Target, gamma-glutamylcyclotransferase from Pseudomonadota: MIPDTIFVYGTLRRDANSDMHQLLAKYAEFVDDATYQGKLYKVDYYPGAVPSDNPNDVVVQGEVYLLHQAEVALPLLDQYEEFGPEFPDPNEFIRKKQSVLLKNGRTVTAWVYIYNHPTEGLELIESANFIQQPL

Starting nanobody binder, numbered sequentially along the chain: QVQLVESGGGLVQAGGSLRLSCAASGFTSSVEYMHWYRQAPGKEREWVAAIQVTGGGTHYADSVKGRFTISRDNAKNTVYLQMNSLKPEDTAVYYCNVVEFTGARSFRWYWGQGTQVTVSS

Computed backbone of the complex, before any changes:
Amino acid sequence: MIPDTIFVYGTLRRDANSDMHQLLAKYAEFVDDATYQGKLYKVDYYPGAVPSDNPNDVVVQGEVYLLHQAEVALPLLDQYEEFGPEFPDPNEFIRKKQSVLLKNGRTVTAWVYIYNHPTEGLELIESANFIQQPL
Amino acid sequence: QVQLVESGGGLVQAGGSLRLSCAASGFTSSVEYMHWYRQAPGKEREWVAAIQVTGGGTHYADSVKGRFTISRDNAKNTVYLQMNSLKPEDTAVYYCNVVEFTGARSFRWYWGQGTQVTVSS
Repeated sequence: MIPDTIFVYGTLRRDANSDMHQLLAKYAEFVDDATYQGKLYKVDYYPGAVPSDNPNDVVVQGEVYLLHQAEVALPLLDQYEEFGPEFPDPNEFIRKKQSVLLKNGRTVTAWVYIYNHPTEGLELIESANFIQQPL
Repeated sequence: QVQLVESGGGLVQAGGSLRLSCAASGFTSSVEYMHWYRQAPGKEREWVAAIQVTGGGTHYADSVKGRFTISRDNAKNTVYLQMNSLKPEDTAVYYCNVVEFTGARSFRWYWGQGTQVTVSS
């Protein structure tokens, strides 16, 4: 059985905000740093990633975690991201399985919260790394 | 003001039972899960069980499955942990925990003061 994993690239990362990260960390174990083939936009104080097929894009930097109890963790993370039918449609983020590349060279399938609103007018984070953004 | 108050801890012989309670007050909406955690001396705090407020789904750590039962009183904001077949390894301070969501990416952790459970051989 392959346990559920999640890739996080924003406010849930371990160096972004310790309180927000603890929501993830109480249900998950760090696996590795990872990258995602996408684009990273500044939405507000938080980023949003969208998929990209362009291999020349700077890959989105993030972290992969193993979820101890996905049936508990995912509903909590969905509440955090306001994903689901109880939230305004279209949801700002949607949770999808995506391929990510671990720093150790392995590709894994992980849950990712994909930004689901238009990106026109949003600032592209050129480094594709939320942690390295100036405050 | 949100408050969580645990009770029901104590000293019990191995194989015995205890029932913990967590009385919760001061919450608004957007509480999805109520949790029990425990912390043994010199160890990190570990998750034990969760109950989903909507629908009543229950979840357990592998170390307690089949021995512990989490439940909730629908008429009160009170969660219970029925602990049967207790082992010395269950000795810990048990904490009630709630995550209250106040909007997107906005939440607060609430912890009770803890209640000591001691299981003697």

Every structure and every gain or loss in binding described here is computed rather than measured.

## Variant 1

In CDR3, the binder's Phe101 rests against target Leu23, Leu76, Gln79 and Tyr80. Will changing phenylalanine 101 to valine strengthen predicted binding?

Result: No, it weakens it. No reliable pose emerges, probably because valine is too short to span this largely hydrophobic patch.

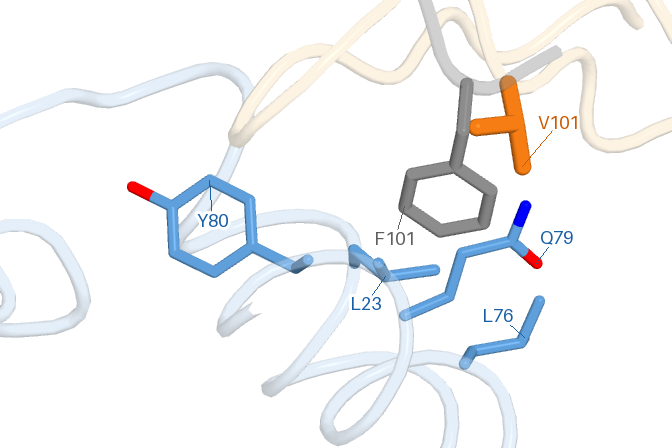
Phenylalanine 101 to valine beside target Leu23, Leu76, Gln79 and Tyr80, with the old side chain gray, the new one orange and target residues blue. Here and below, any dashes link polar atoms that lie close in one sampled model; the text follows the consensus of the predictions, so the two can differ.

## Variant 2

The binder's Arg105, in CDR3, forms salt bridges with target Glu81 and Glu92, lies against Tyr46 and Tyr80, and hydrogen-bonds to both, the latter backbone to backbone. What does arginine 105 to valine do to the modelled interaction?

Result: It loosens it, leaving the pose uncertain. Valine presumably lacks the reach and positive charge that the glutamates call for.

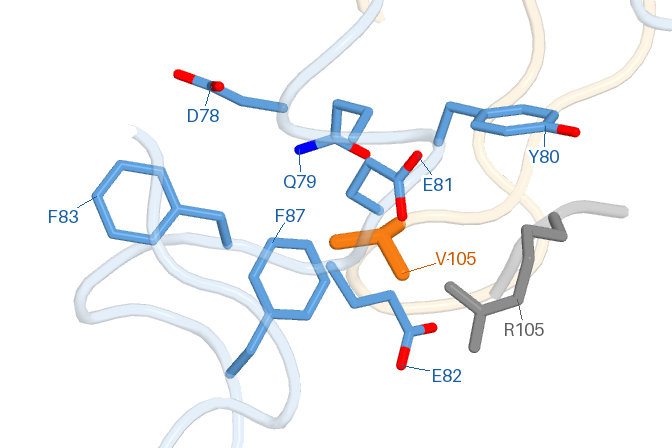
Arginine 105 to valine, overlaid on the earlier pose, near target Tyr80, Glu81 and Glu82.

## Variant 3

The binder's Ala50, in CDR2, touches target Val72. Would alanine 50 to proline be expected to raise or lower binding?

Result: Lower it, most likely. No dependable complex is predicted, perhaps because proline fits this spot poorly or distorts the strand. The starting design remains the running best.

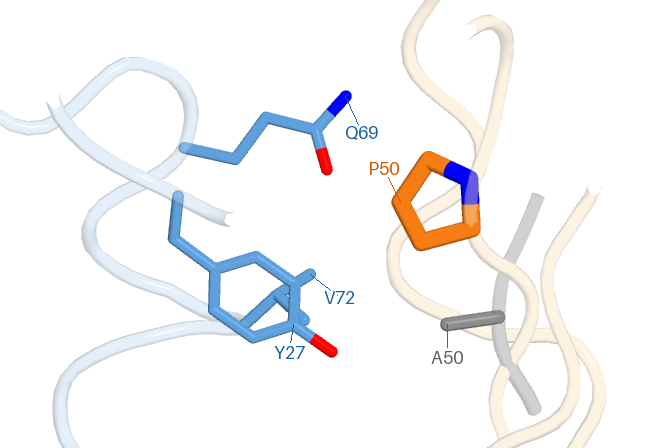
Alanine 50 to proline near target Tyr27, Gln69 and Val72.

## Variant 4

The binder's Val99, in CDR3, contacts target Leu23. After valine 99 to isoleucine, is the binder predicted to attach better?

Result: Yes, and this becomes the running best. Ile99 now meets target Leu76, which the binder's Tyr33 stops touching. The extra carbon may fill the space beside the target's leucines more fully.

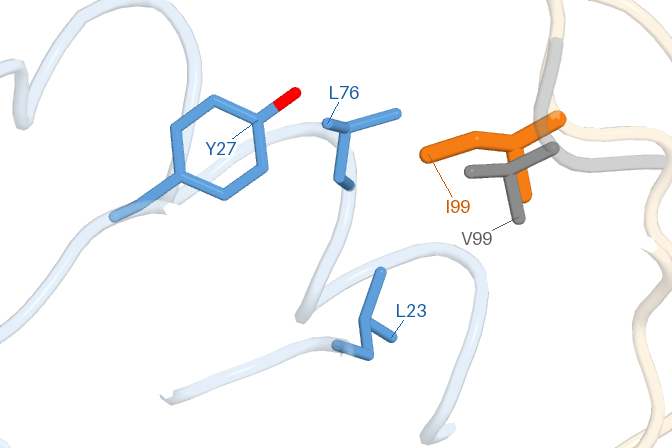
Valine 99 to isoleucine with target Leu23, Tyr27 and Leu76.

## Variant 5

The binder's Phe107, in CDR3, nestles against target Met20, Leu23 and Tyr80. What does phenylalanine 107 to leucine do to predicted affinity?

Result: It lowers it sharply, and the binder cannot be placed reliably. Leucine is also hydrophobic, so the ring's size and flat shape seem to matter.

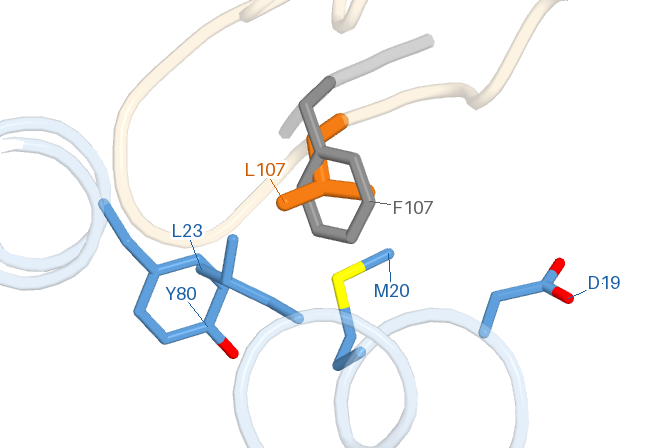
Phenylalanine 107 to leucine with target Asp19, Met20, Leu23 and Tyr80.

## Variant 6

The binder's Phe101 covers target Leu23, Leu76, Gln79 and Tyr80. Does phenylalanine 101 to proline leave the modelled target bound more firmly than the running best does?

Result: No, far less firmly, with no trustworthy pose. Like valine, proline probably leaves the patch uncovered, and it may also bend the loop.

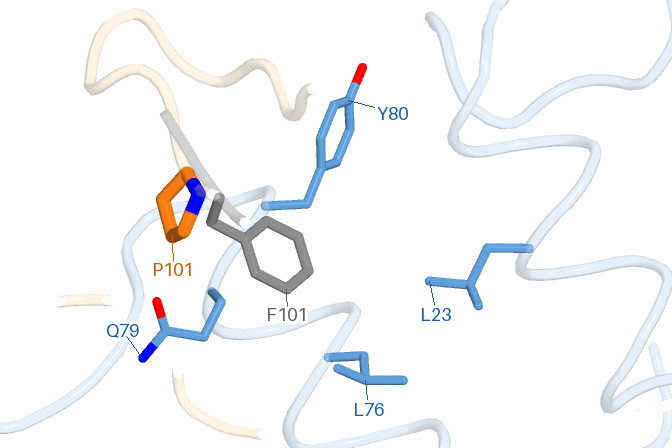
Phenylalanine 101 to proline with target Leu23, Leu76, Gln79 and Tyr80.

## Variant 7

The binder's Glu32, in CDR1, grazes target Gln79, its Ile99 touches Leu76, and its Phe107 meets Met20, Leu23 and Tyr80. Will glutamate 32 to glycine, isoleucine 99 to valine and phenylalanine 107 to threonine together strengthen predicted binding?

Result: No, they weaken it greatly, and the pose is unresolved. Losing the ring and reversing the isoleucine gain are plausible causes, though their shares cannot be separated.

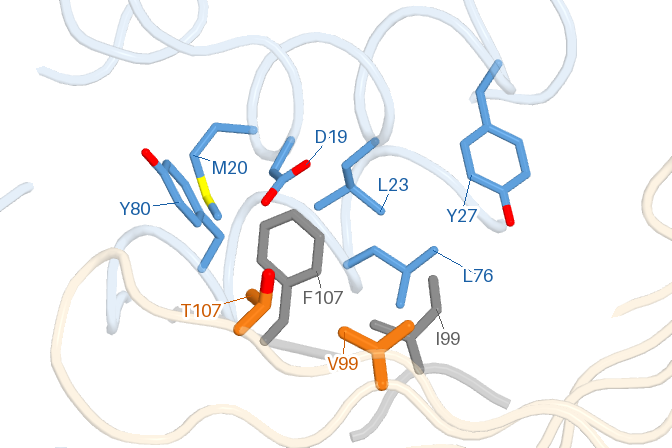
Phenylalanine 107 to threonine and isoleucine 99 to valine with target Met20, Leu23, Leu76 and Tyr80.

## Variant 8

The binder's Ala50 touches target Val72, its Ala104 in CDR3 contacts Glu82 and hydrogen-bonds to it through the backbone, and its Arg105 engages Tyr46, Tyr80, Glu81 and Glu92. What do alanine 50 to lysine, alanine 104 to valine and arginine 105 to lysine do to the modelled interaction?

Result: They loosen it severely, and no convincing pose remains. Lysine keeps arginine's charge but offers fewer hydrogen bonds, while either replacement for alanine could crowd the interface.

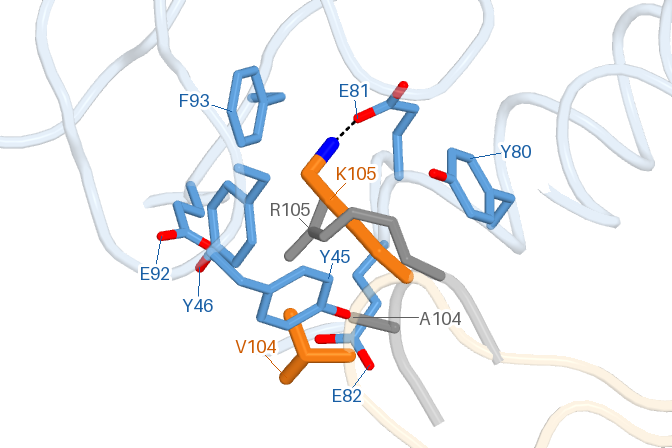
Arginine 105 to lysine and alanine 104 to valine with target Tyr46, Tyr80, Glu81, Glu82 and Glu92.

## Variant 9

The binder's Glu32 only brushes target Gln79. Relative to the running best, would glutamate 32 to leucine be expected to raise or lower binding?

Result: Raise it considerably, making this the running best. Leu32 lies against target Pro75, Leu76 and Gln79. The binder's Tyr33 also picks up contacts with target Val72 and Leu76 and a hydrogen bond to the Glu71 backbone. This mostly nonpolar helix face likely suits leucine better than a charged group.

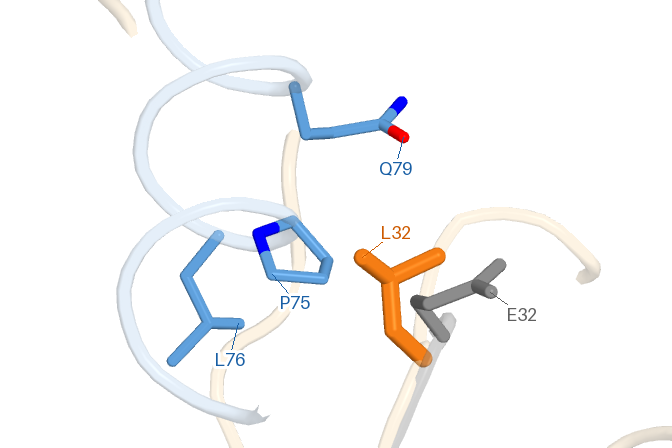
Glutamate 32 to leucine with target Pro75, Leu76 and Gln79.

## Variant 10

The binder's Tyr33, in CDR1, touches target Val72 and Leu76 and hydrogen-bonds to the Glu71 backbone. Its Met34 (CDR1) and Arg108 (CDR3) make no lasting contact. After tyrosine 33 to phenylalanine, methionine 34 to valine and arginine 108 to lysine, is the binder predicted to attach better?

Result: Yes, and all three carry forward in the running best. Phe33 gives up the hydrogen bond but adds target Pro75, while Val34 and Lys108 stay off the target. In the framework, Tyr37 reaches target Lys26, Trp47 reaches Tyr27, and Tyr60's backbone hydrogen-bonds to Gln69. The binder may sit more snugly, but no single substitution can be credited.

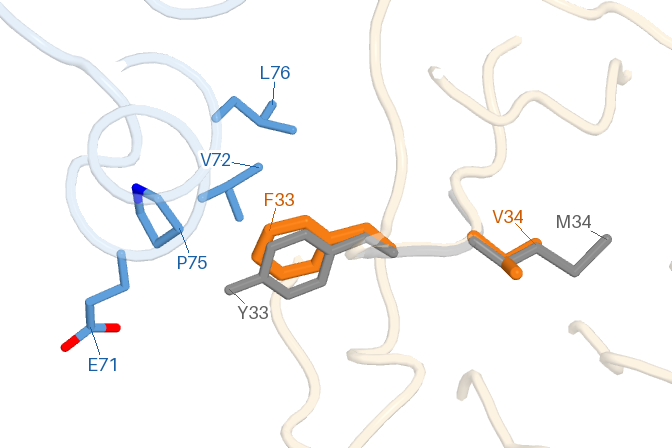
Tyrosine 33 to phenylalanine and methionine 34 to valine with target Glu71, Val72, Pro75 and Leu76.

## Variant 11

The binder's Leu32 touches target Pro75, Leu76 and Gln79, its Phe101 covers Leu23, Leu76, Gln79 and Tyr80, and its Gly103 in CDR3 skims Glu82. What do leucine 32 to methionine, phenylalanine 101 to tryptophan and glycine 103 to leucine do to predicted affinity?

Result: They lower it steeply. Met32 misses target Leu76, Trp101 keeps the same partners, and Leu103 finds none. The binder's Ala104 trades target Glu82 for Tyr45, and its Arg105 alters its hydrogen bonding to Tyr80 and touches Glu82. Added bulk may be reshaping CDR3.

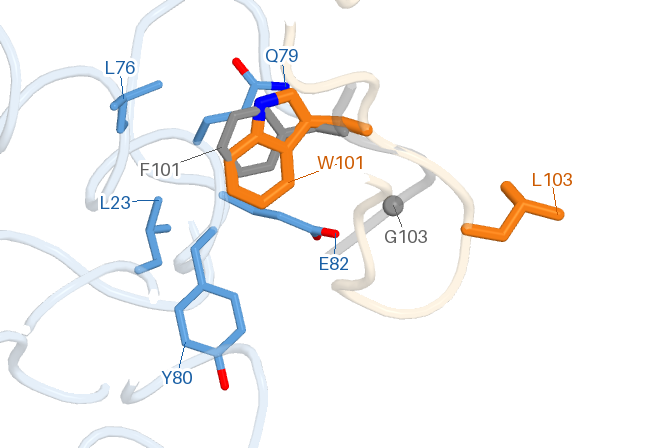
Phenylalanine 101 to tryptophan and glycine 103 to leucine with target Leu23, Leu76, Gln79, Tyr80 and Glu82.

## Variant 12

The binder's Phe33 contacts target Val72, Pro75 and Leu76, its Gln52 in CDR2 has no steady partner, and its Trp109 in CDR3 lies across Gln22, Leu23 and Lys26. Do phenylalanine 33 to tyrosine, glutamine 52 to aspartate and tryptophan 109 to glutamate leave the modelled target bound more firmly?

Result: No, much less firmly. Tyr33 shifts from target Val72 to a hydrogen bond with Gln79, Asp52 stays unengaged, and Glu109 makes only a salt bridge with target Lys26. The binder's Leu32, His35 and Tyr37 each lose a contact, though Val31 and Phe107 gain one. The new polar links may not repay the lost packing.

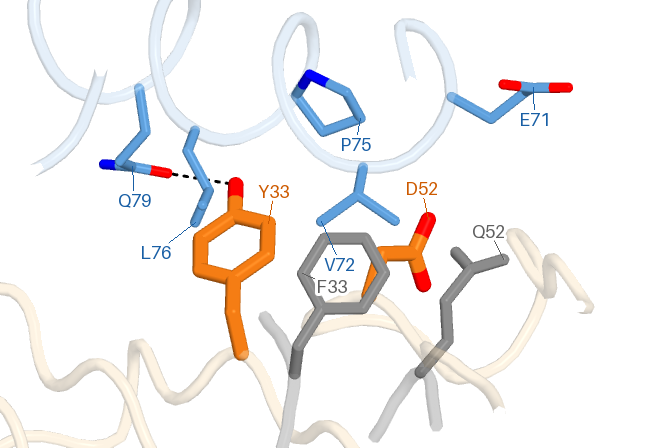
Phenylalanine 33 to tyrosine and glutamine 52 to aspartate with target Val72, Pro75, Leu76 and Gln79.

## Variant 13

The binder's Arg105 links target Tyr46, Tyr80, Glu81 and Glu92. Will arginine 105 to threonine strengthen predicted binding?

Result: No, it weakens it greatly and leaves the pose in doubt. Though polar, threonine is short and neutral, so it cannot replace the salt bridges, a likely cause.

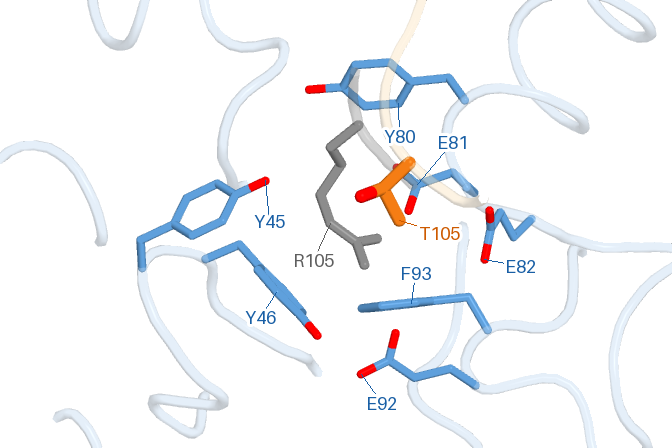
Arginine 105 to threonine, overlaid on the earlier pose, with target Tyr46, Tyr80, Glu81 and Glu92.

## Variant 14

The binder's Val31 (CDR1) and Thr102 (CDR3) have no stable contacts, while its Trp109 covers target Gln22, Leu23 and Lys26. What do valine 31 to threonine, threonine 102 to leucine and tryptophan 109 to glutamate do to the modelled interaction?

Result: They loosen it greatly. Thr31 and Leu102 remain unengaged, and Glu109 again pairs with target Lys26. The binder's Phe101 loses target Leu23, its Ala104 shifts toward Tyr45, and its Arg105 loses the backbone bond to Tyr80. Tryptophan's removal, shared with variant 12, is the likeliest cause, though never tested alone.

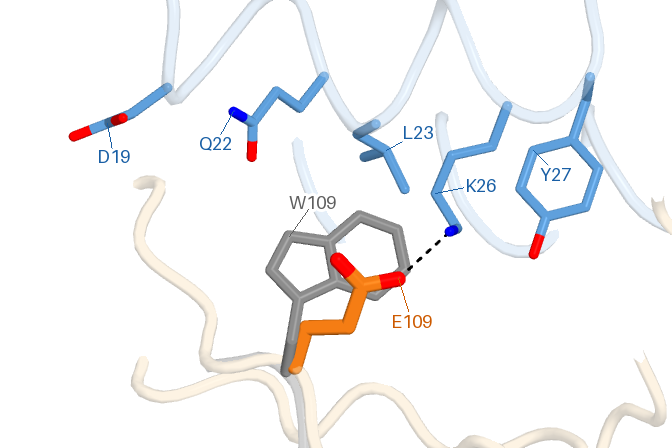
Tryptophan 109 to glutamate with target Gln22, Leu23 and Lys26.

## Variant 15

The binder's Arg105 lies against target Tyr46 and Tyr80 and pairs with Glu81 and Glu92. Would arginine 105 to tyrosine be expected to raise or lower binding?

Result: Lower it substantially, with no credible pose. Size and hydrogen bonding apparently cannot stand in for arginine's flat, charged tip.

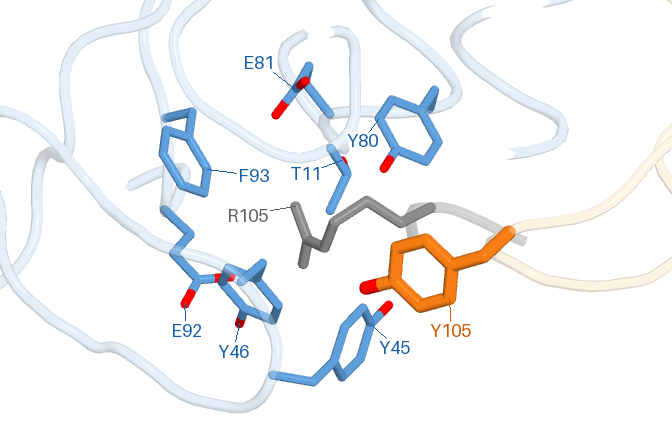
Arginine 105 to tyrosine with target Tyr46, Tyr80, Glu81 and Glu92.

## Variant 16

In the running best, the binder's Ala50 just grazes target Val72. After alanine 50 to valine, is the binder predicted to attach better?

Result: No, less well. Val50 makes no lasting contact. The binder's Val31 and Phe33 reach target Gln79, but Leu32 loses Pro75, Phe33 loses Val72 and Tyr37 loses Lys26. A larger residue here may nudge the binder out of position.

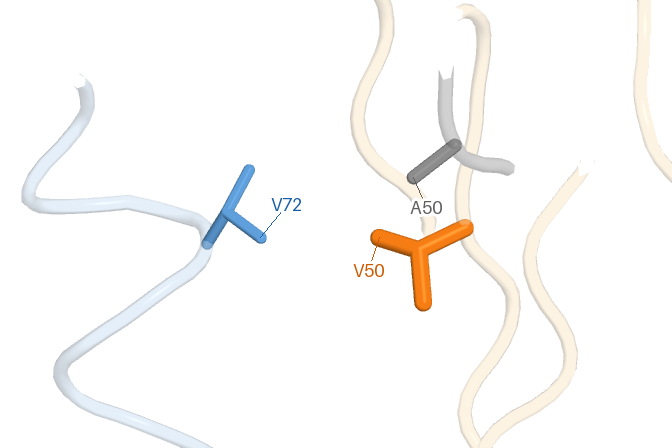
Alanine 50 to valine beside target Val72.

## What the predictions favor

Variant 10 is the best overall, with a confidently modelled interface and far better predicted binding than the start. It carries Leu32, Phe33, Val34, Ile99 and Lys108.

Final binder: QVQLVESGGGLVQAGGSLRLSCAASGFTSSVLFVHWYRQAPGKEREWVAAIQVTGGGTHYADSVKGRFTISRDNAKNTVYLQMNSLKPEDTAVYYCNVIEFTGARSFKWYWGQGTQVTVSS

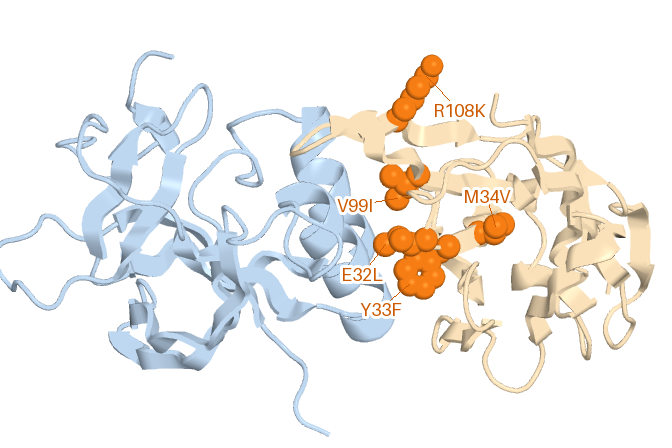
The final complex, with the target pale blue, the binder pale orange and side chains that differ from the start as orange spheres.

The predictions favor broad hydrophobic coverage of the target's helices. Binder Leu32 and Phe33 cover the face around target Pro75 and Leu76, Ile99 meets Leu23 and Leu76, and the rings of Phe101 and Phe107 both contact Leu23 and Tyr80. Binder Trp109 covers target Gln22, Leu23 and Lys26, while His35, Tyr37, Trp47 and His59 add contacts around target Tyr27 and Val72. The acidic site at target Glu81 and Glu92 favors arginine at binder position 105.

In the binder, the predictions argue against smaller side chains at 101 or 107, neutral ones at 105, and anything larger than alanine at 50. Less certainly, since the evidence comes from combined substitutions, they discourage adding bulk at 101, 103 or 104 and trading Trp109 for a salt bridge.